User: How does this starting minibinder sit on its target, a DUF669 domain-containing protein from an unclassified Caudoviricetes phage?
Target: MNMDGYSMNNFMTFDKEAAQKAGGGDFVNESGCYVGEIQAKAITAGSGSKGVEFSMKTNEGLSANYINIYFEKANGDRINGGYNHLQSIMGLLQIGQLAMPVDDGQGNYWIKEFCGKQIGLALQKRLYTKSDSSDGYDFQLRAIFDGKTLQTYKEKTNGEPAKKIPMLDETMKDIDERNQGNSQGNYNSQPSGDNFDF
Binder: MRLIDIIQVDFEDGSFVDVSIYENPSDGTRHYSAEGEDGDYYSAIVSDTSASIEAIEEAAEKGRERIEEEKRLLEEYEERR

Structure prediction before any mutation:
């Protein structure tokens, strides 16, 4: 069935970025290495992939929401990058196992061992052009670190000083992919992976 | 955007990246990003609905390039300390 003829009756289309702005408060809006208190809940993507959605309230009072890490495909295959990210969070927080998430009766499955904990997240802002030619952005998780020592889990276990986070703090800049090159013409600005998409 | 798939791309030296494929359901635009095995990098390539194999390979190569760039930056940073 062709549905193209029916799409023109919408009074208003949901825009998650705009909806977030209506809530007020200050949000992370620049690339940076942030330390703060996290909350974490189990999620399943539309593809069926399993993941964890983090939010952080930075020590400066800023919010970073919809930080999604996927670790397992619908077919059971591991997603190595996300799995390793989650393992490093567990290692930095000295958590040996996660119990089953706790259902709050409202569709949220909280991962209690992560909730309320202090951790560092290096977030890189990516700017892009939406299909309607307006600006959009997302944040990519670049690194996870100990908020007191600035070490990644790898640095900590190897007995090495903090290197990656000081380097990122000096060199990490927003990635500007707006209006770039021939292949970018229809770049959709609604961000990936349920971080802050609808 | 909706996550459609995550595809591992292997390189001849035994390294790999995972390429995440996202699609905007309203216009079919796709967003490709890559992350290394230790989760260090993404690179994003967007194409409109065409030849996804080429987009996956491009995203993987850009991801690999960013991983190698970070290694070089870390070495340079350490040498200056």
């Amino acid at each position: 069935m062709n549905m193209d003829g029916y799409s023109m009756n919408n009074f208003m289309t949901f825009d998650k970025e705009a909806a977030q702005k209506a809530g007020g408060g200050d949000f992370v809006n620049e690339s940076g290495c942030y330390v703060g208190e996290i909350q974490a809940k189990a999620i399943t993507a539309g593809s069926g992939s399993k993941g964890v959605e983090f939010s952080m309230k930075t020590n400066e009072g800023l919010s970073a929401n919809y930080i999604n890490i996927y670790f397992e495909k619908a077919n059971g295959d591991r997603i190595n990058g996300g799995y390793n990210h989650l393992q490093s969070i567990m290692g930095l927080l000295q958590i040996g196992q996660l119990a089953m998430p706790v259902d709050d009766g409202q569709g949220n499955y909280w991962i209690k061992e992560f909730c309320g904990k202090q951790i560092g997240l290096a977030l890189q802002k990516r700017l892009y052009t939406k299909s309607d030619s307006s600006d959009g952005y997302d944040f990519q998780l670049r690194a996870i670190f100990d908020g007191k020592t600035l070490q990644t889990y790898k640095e900590k276990t190897n007995g090495e000083p903090a290197k990656k986070i000081p380097m990122l703090d000096e060199t990490m800049k927003d990635i500007d992919e707006r209006n770039q090159g021939n292949s970018q013409g229809n770049y959709n600005s609604q961000p990936s992976g349920d971080n802050f998409d609808f | 955007m909706r996550l459609i798939d995550i595809i591992q791309v292997d390189f001849e030296d035994g390294s790999f990246v995972d390429v995440s494929i996202y699609e905007n359901p309203s216009d079919g635009t796709r967003h490709y990003s890559a992350e290394g095995e230790d989760g260090d990098y993404y690179s994003a390539i967007v194409s409109d609905t065409s030849a996804s194999i080429e987009a996956i390979e491009e995203a993987a190569e850009k991801g690999r390039e960013r991983i190698e760039e970070e290694k070089r930056l870390l070495e340079e940073y350490e040498e200056r300390r």

Model: The binder's sheet and loops meet target Y70, I79 to H85 and R126. Its helix lies along target K163 to E170 and also reaches R142. Every structure and binding effect here is a computed estimate, not a measurement. Each mutant is compared with the reference, the best design so far.

User: Say whether A44Y/E70I/L73N hurts or helps predicted binding. Binder A44 grazes target E177, E70 forms salt bridges with R142 and K164, and both E70 and L73 rest against M167.

Model: It hurts, and the model cannot place the binder reliably. Losing the acid and a hydrophobic contact may loosen the helix, but the swaps' effects can't be separated.

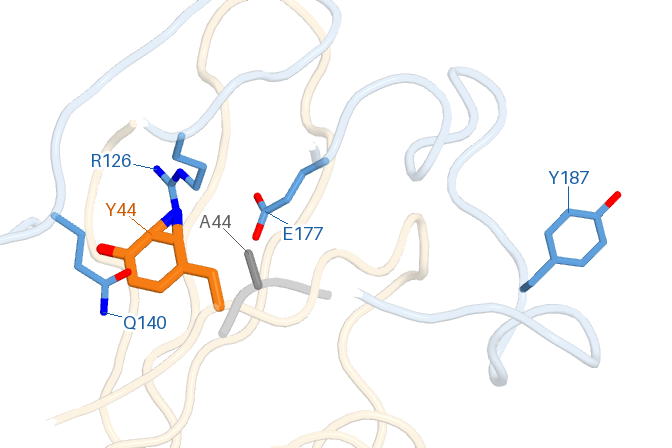
A44Y near target R126, Q140, E177 and Y187, with the old side chain gray, the new one orange and target residues blue. These views use one predicted model apiece and draw its polar contacts as dashes; the text counts only contacts that most of the models share.

User: Does R66L/L74K make the binder less effective in the model? R66 hydrogen-bonds to target Q124 and sits near the like-charged R142; L74 nestles against K163, K164 and M167.

Model: Yes, far less effective, with no dependable docking. A lysine facing target lysines plausibly brings repulsion, though R66L may contribute.

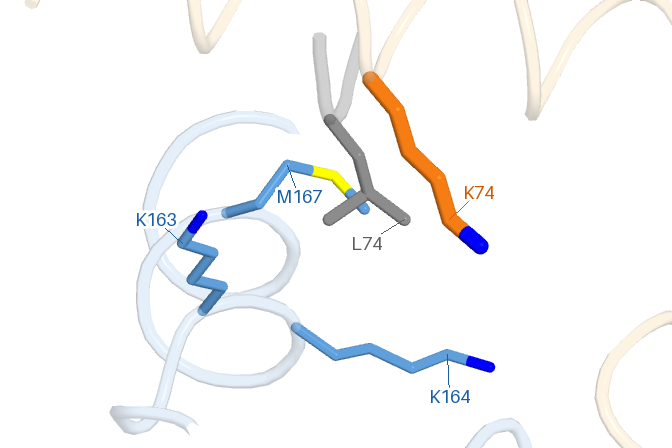
L74K beside target K163, K164 and M167.

User: What happens to predicted binding with M1I/A44V/E78D? M1 lies against target Q190 and P191, A44 brushes E177, and E78 leans on K163.

Model: It stays about level. D78 gains a salt bridge to target K163, I1 skims D197, and V44 finds no lasting partner. The binder shifts, losing E70's bridge to K164 and some helix packing, so gains and losses may cancel.

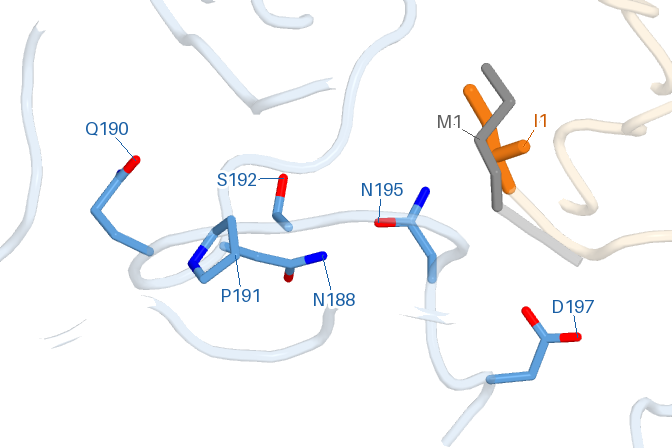
M1I near target Q190, P191 and D197.

User: Does S52T help or hurt in the model? This loop serine has no regular target contact.

Model: Neither. The pose moves, but threonine also stays clear of the target, which probably explains the tie.

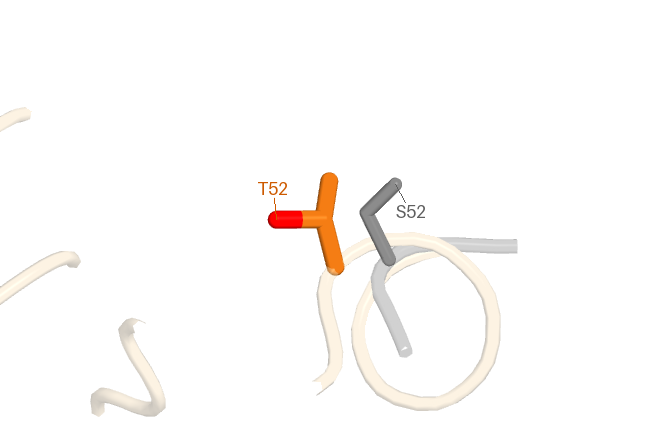
S52T, with no target residue close enough to show.

User: Is E70Y predicted to weaken binding? It replaces the glutamate that bridges target R142 and K164 and touches M167.

Model: Yes, greatly, and the binder's placement becomes uncertain. This lone swap shows that the position matters: a bulky, neutral ring presumably cannot replace a carboxylate between positive side chains.

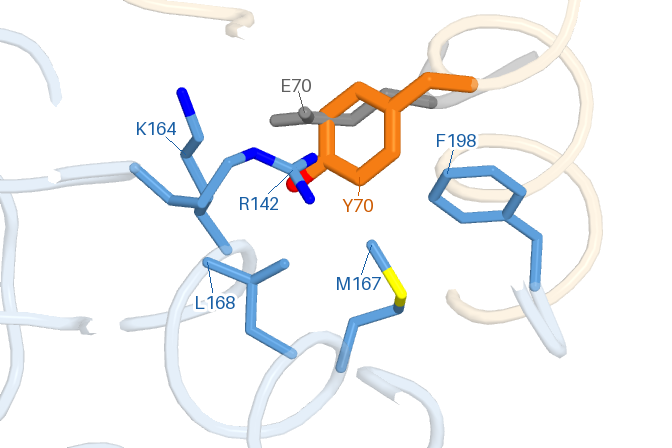
E70Y among target R142, K164, M167 and L168.

User: Suppose the mutant is E70A/Y77L. E70 holds those salt bridges, and Y77 covers target P166, M167 and E170. What is expected?

Model: Predicted binding decreases, with no clear pose. Alanine cannot pair with the charges, and leucine probably covers less of the target helix; either could be responsible.

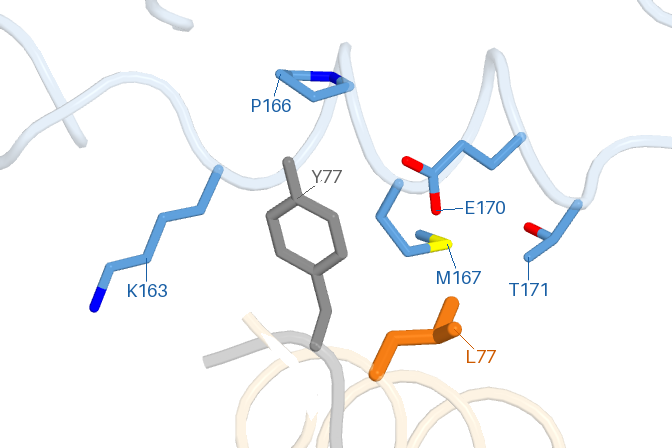
Y77L facing target K163, P166, M167 and E170.

User: Say whether V46A/L74R helps or hurts. V46 just reaches target N186, while L74 sits against K163, K164 and M167.

Model: It is predicted to hurt badly, leaving the docking unresolved. As with L74K, a positive charge beside target lysines is the likely problem, although neither swap appears alone.

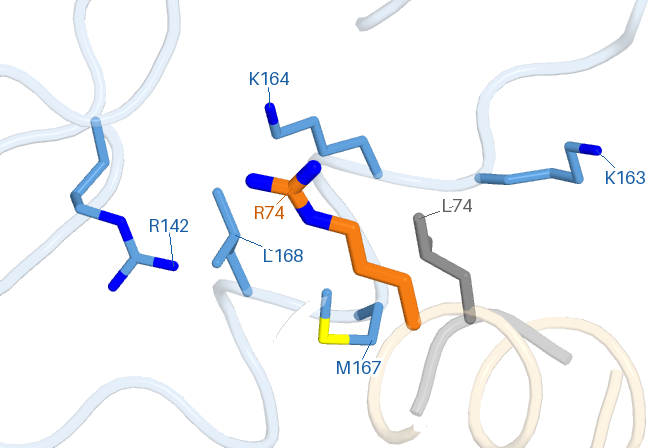
L74R, overlaid on the reference pose, near target R142, K163, K164 and M167.

User: Does M1L/E70K lower modelled binding? M1 touches target Q190 and P191; E70 pairs with R142 and K164.

Model: Yes, it does, and no trustworthy arrangement emerges. Since M1I appears in a mutant that ties, losing the acid at 70 seems the likelier cause.

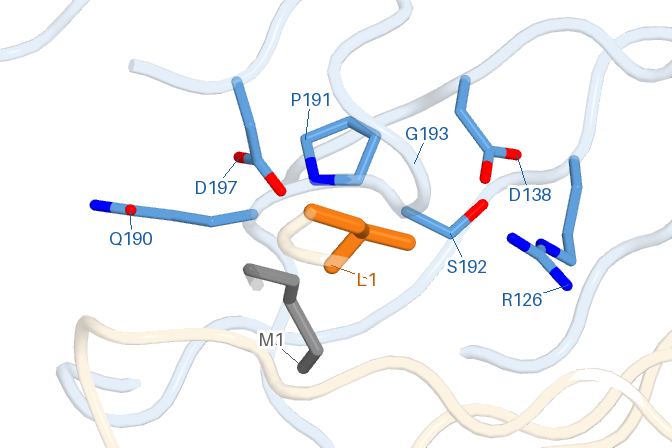
M1L, overlaid on the reference pose, near target Q190, P191 and S192.

User: What about D18N/A44S/E70N? D18 hydrogen-bonds to the target backbone at N80 and G81, A44 grazes E177, and E70 bridges R142 and K164.

Model: Predicted binding falls sharply, without a settled pose. Asparagine is polar but uncharged, so it cannot keep E70's salt bridges. The other swaps may add to the loss.

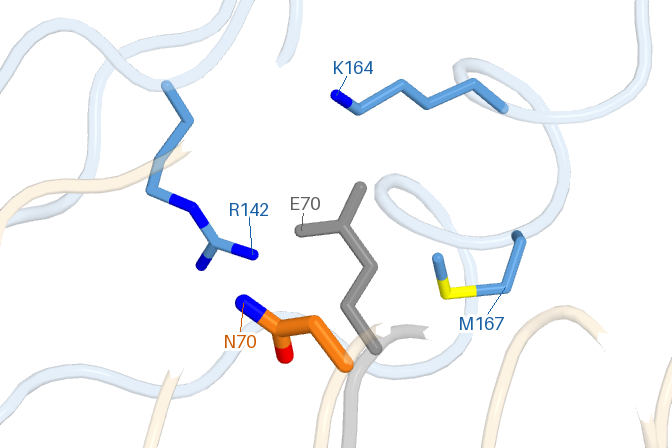
E70N beside target R142, K164 and M167.

User: Does I6W/Q8H/E70Y help or hurt? I6 touches target I79 and bonds through its backbone to K73, Q8 hydrogen-bonds to N80, and E70 pairs with R142 and K164.

Model: It hurts predicted binding severely, and the model finds no convincing fit. E70Y alone is similarly damaging, so this says little about the strand swaps.

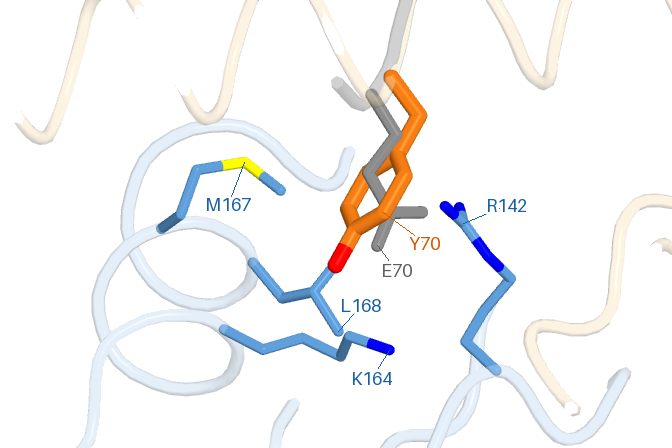
E70Y next to target R142, K164, M167 and L168.

User: Is H31Q/Y41E a less effective binder? H31 rests on and hydrogen-bonds to target R126; Y41 only brushes R142.

Model: Yes, by prediction, and its position is uncertain. Losing the histidine ring against R126 could matter, as could the new charge at 41.

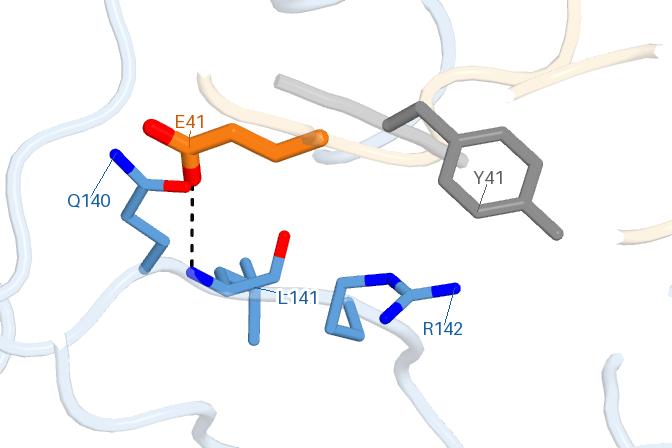
Y41E near target Q140, L141 and R142.

User: And with E12P, at a loop position that makes no consistent target contact?

Model: Predicted binding stays put. The pose adjusts, but proline engages nothing either, and the loop apparently tolerates its rigidity.

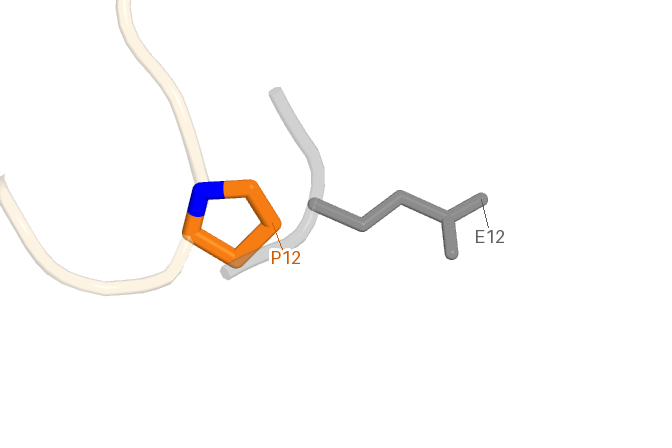
E12P, with no target residue in drawing range.

User: Say whether S43A/I45G hurts or helps. Both lie in the binder's fourth strand, and neither steadily touches the target.

Model: It helps in the prediction and becomes the reference. A43 settles against target R126 and I175 and makes a backbone hydrogen bond to Q140, while G45's backbone bonds to E177. The binder repositions, bringing D27 to target Y128 and S131 and T29 to K130, but giving up the bonds from E37 to N84 and R66 to Q124. Smaller side chains may let the strand approach more closely, though neither swap earns the credit alone.

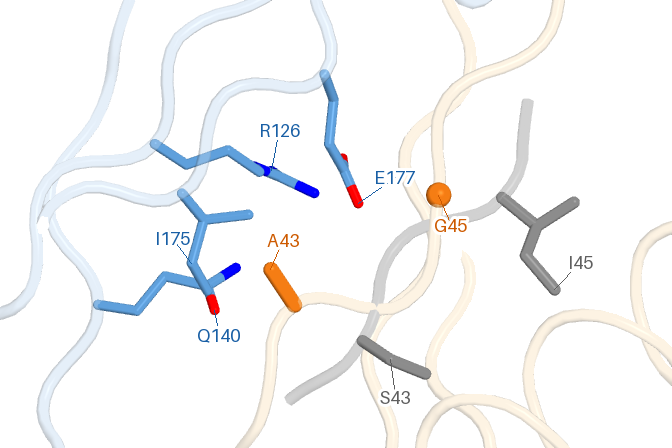
S43A/I45G with target R126, Q140, I175 and E177.

User: Does Y41Q weaken predicted binding? In this reference, Y41 lightly touches target Q140, L141 and R142.

Model: No, it strengthens it greatly, and the swap carries forward. Q41 hydrogen-bonds to the target backbone at N68 and L141, rests on L141, and pairs with it backbone to backbone. As the pose shifts, binder E37 regains N84 and L3 meets A45, while E35 loses G81. A slim amide that both donates and accepts hydrogen bonds probably reaches backbone groups that the tyrosine ring cannot.

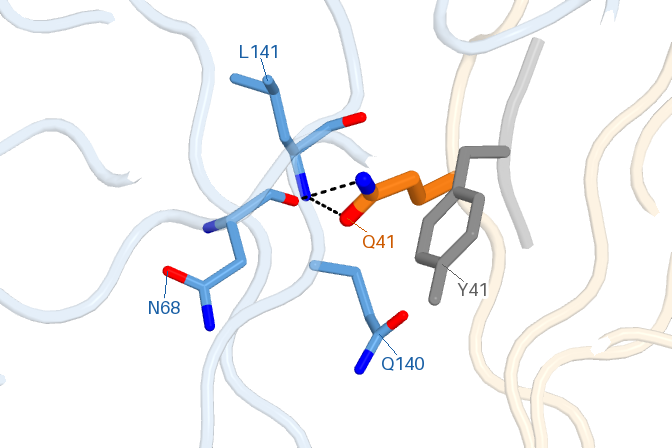
Y41Q with target N68, Q140 and L141.

User: What does F16W/D40S/Y42F do? F16 now has no stable target contact. D40 bonds to H85 and forms a salt bridge with K164, and both D40 and Y42 lie against R142.

Model: Predicted binding increases, making this the reference. W16 reaches target N80, S40 hydrogen-bonds to K164 and the R142 backbone, and F42 stays against R142. With the pose adjusted, binder D38 takes over the K164 salt bridge, though S33 loses its bond to Q140. The larger ring and rearranged loop may both contribute.

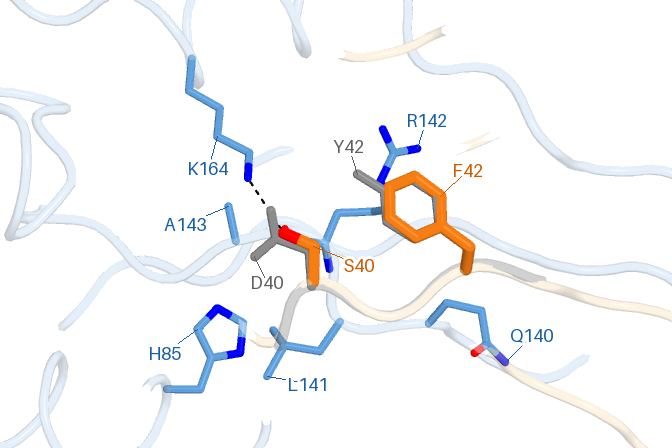
D40S/Y42F among target H85, Q140, L141, R142 and K164.

User: Does I4M/I6L/D38E help or hurt? I4 skims target S47, I6 touches Y70 and bonds through its backbone to K73, and D38 bridges to K164.

Model: Neither, in the model, so the reference stands. M4 still skims target S47, L6 moves onto I79, and E38 trades the salt bridge for a backbone bond to H85. These conservative swaps seem to exchange contacts of similar value.

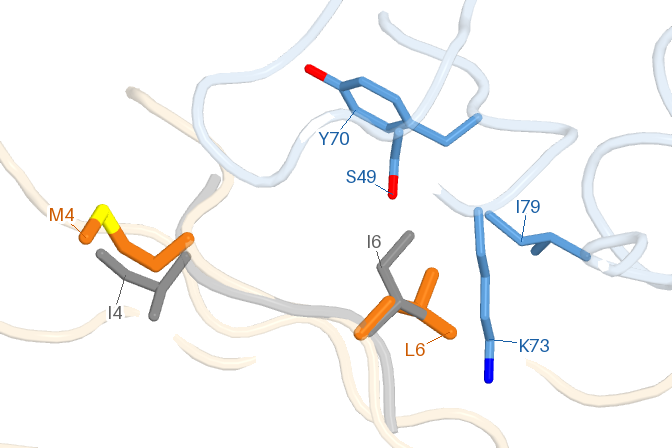
I6L/I4M near target S49, Y70, K73 and I79.

User: Does Q41E/E78R/R81E make the binder less effective? Q41 bonds to the target backbone at N68 and L141, E78 forms a salt bridge with K163, and R81 bonds to the A162 backbone.

Model: Yes, far less effective by prediction. E41 keeps its bonds to target L141 but loses N68, E81 no longer holds the target, and R78 pairs with E155 and E160 instead. Glutamate lacks glutamine's hydrogen-bond donor, which may explain the drop, but the other swaps could share the blame.

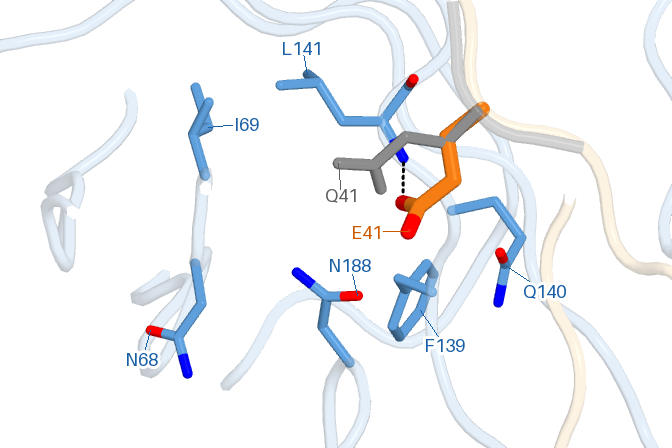
Q41E near target N68, Q140 and L141.

User: Which design comes out best, and what does this target want?

Model: The best carries F16W/D40S/Y41Q/Y42F/S43A/I45G. It has a confidently modelled interface and is predicted to bind far better than the start.
Final binder: MRLIDIIQVDFEDGSWVDVSIYENPSDGTRHYSAEGEDGSQFAAGVSDTSASIEAIEEAAEKGRERIEEEKRLLEEYEERR

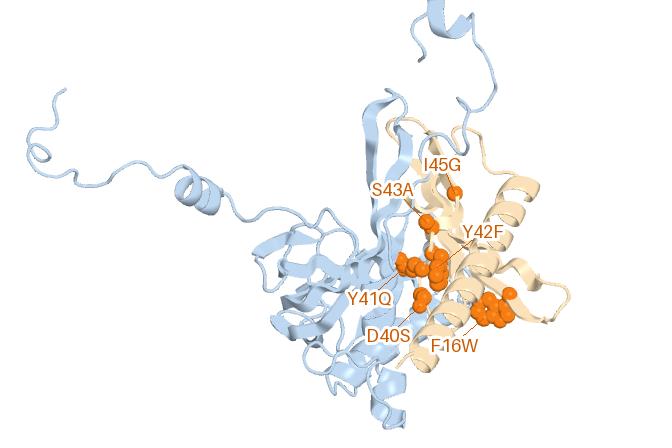
The final complex, with the target pale blue, the binder pale orange and changed side chains as orange spheres.

The predictions favor an acid at binder position 70, between target R142 and K164, and glutamine at 41, bonding to the N68 and L141 backbone. These have the clearest support, from single swaps.

Evidence from combined swaps favors small residues at 43 and 45, near target R126, I175 and E177, along with serine at 40, phenylalanine at 42 against R142, and tryptophan at 16 against N80. It also supports keeping hydrophobic L73, L74 and Y77 over target M167. Binder loop positions 12 and 52 appear tolerant. The changes to avoid are removing the acid at 70 and, less certainly, placing a positive charge at 74 or a negative one at 41.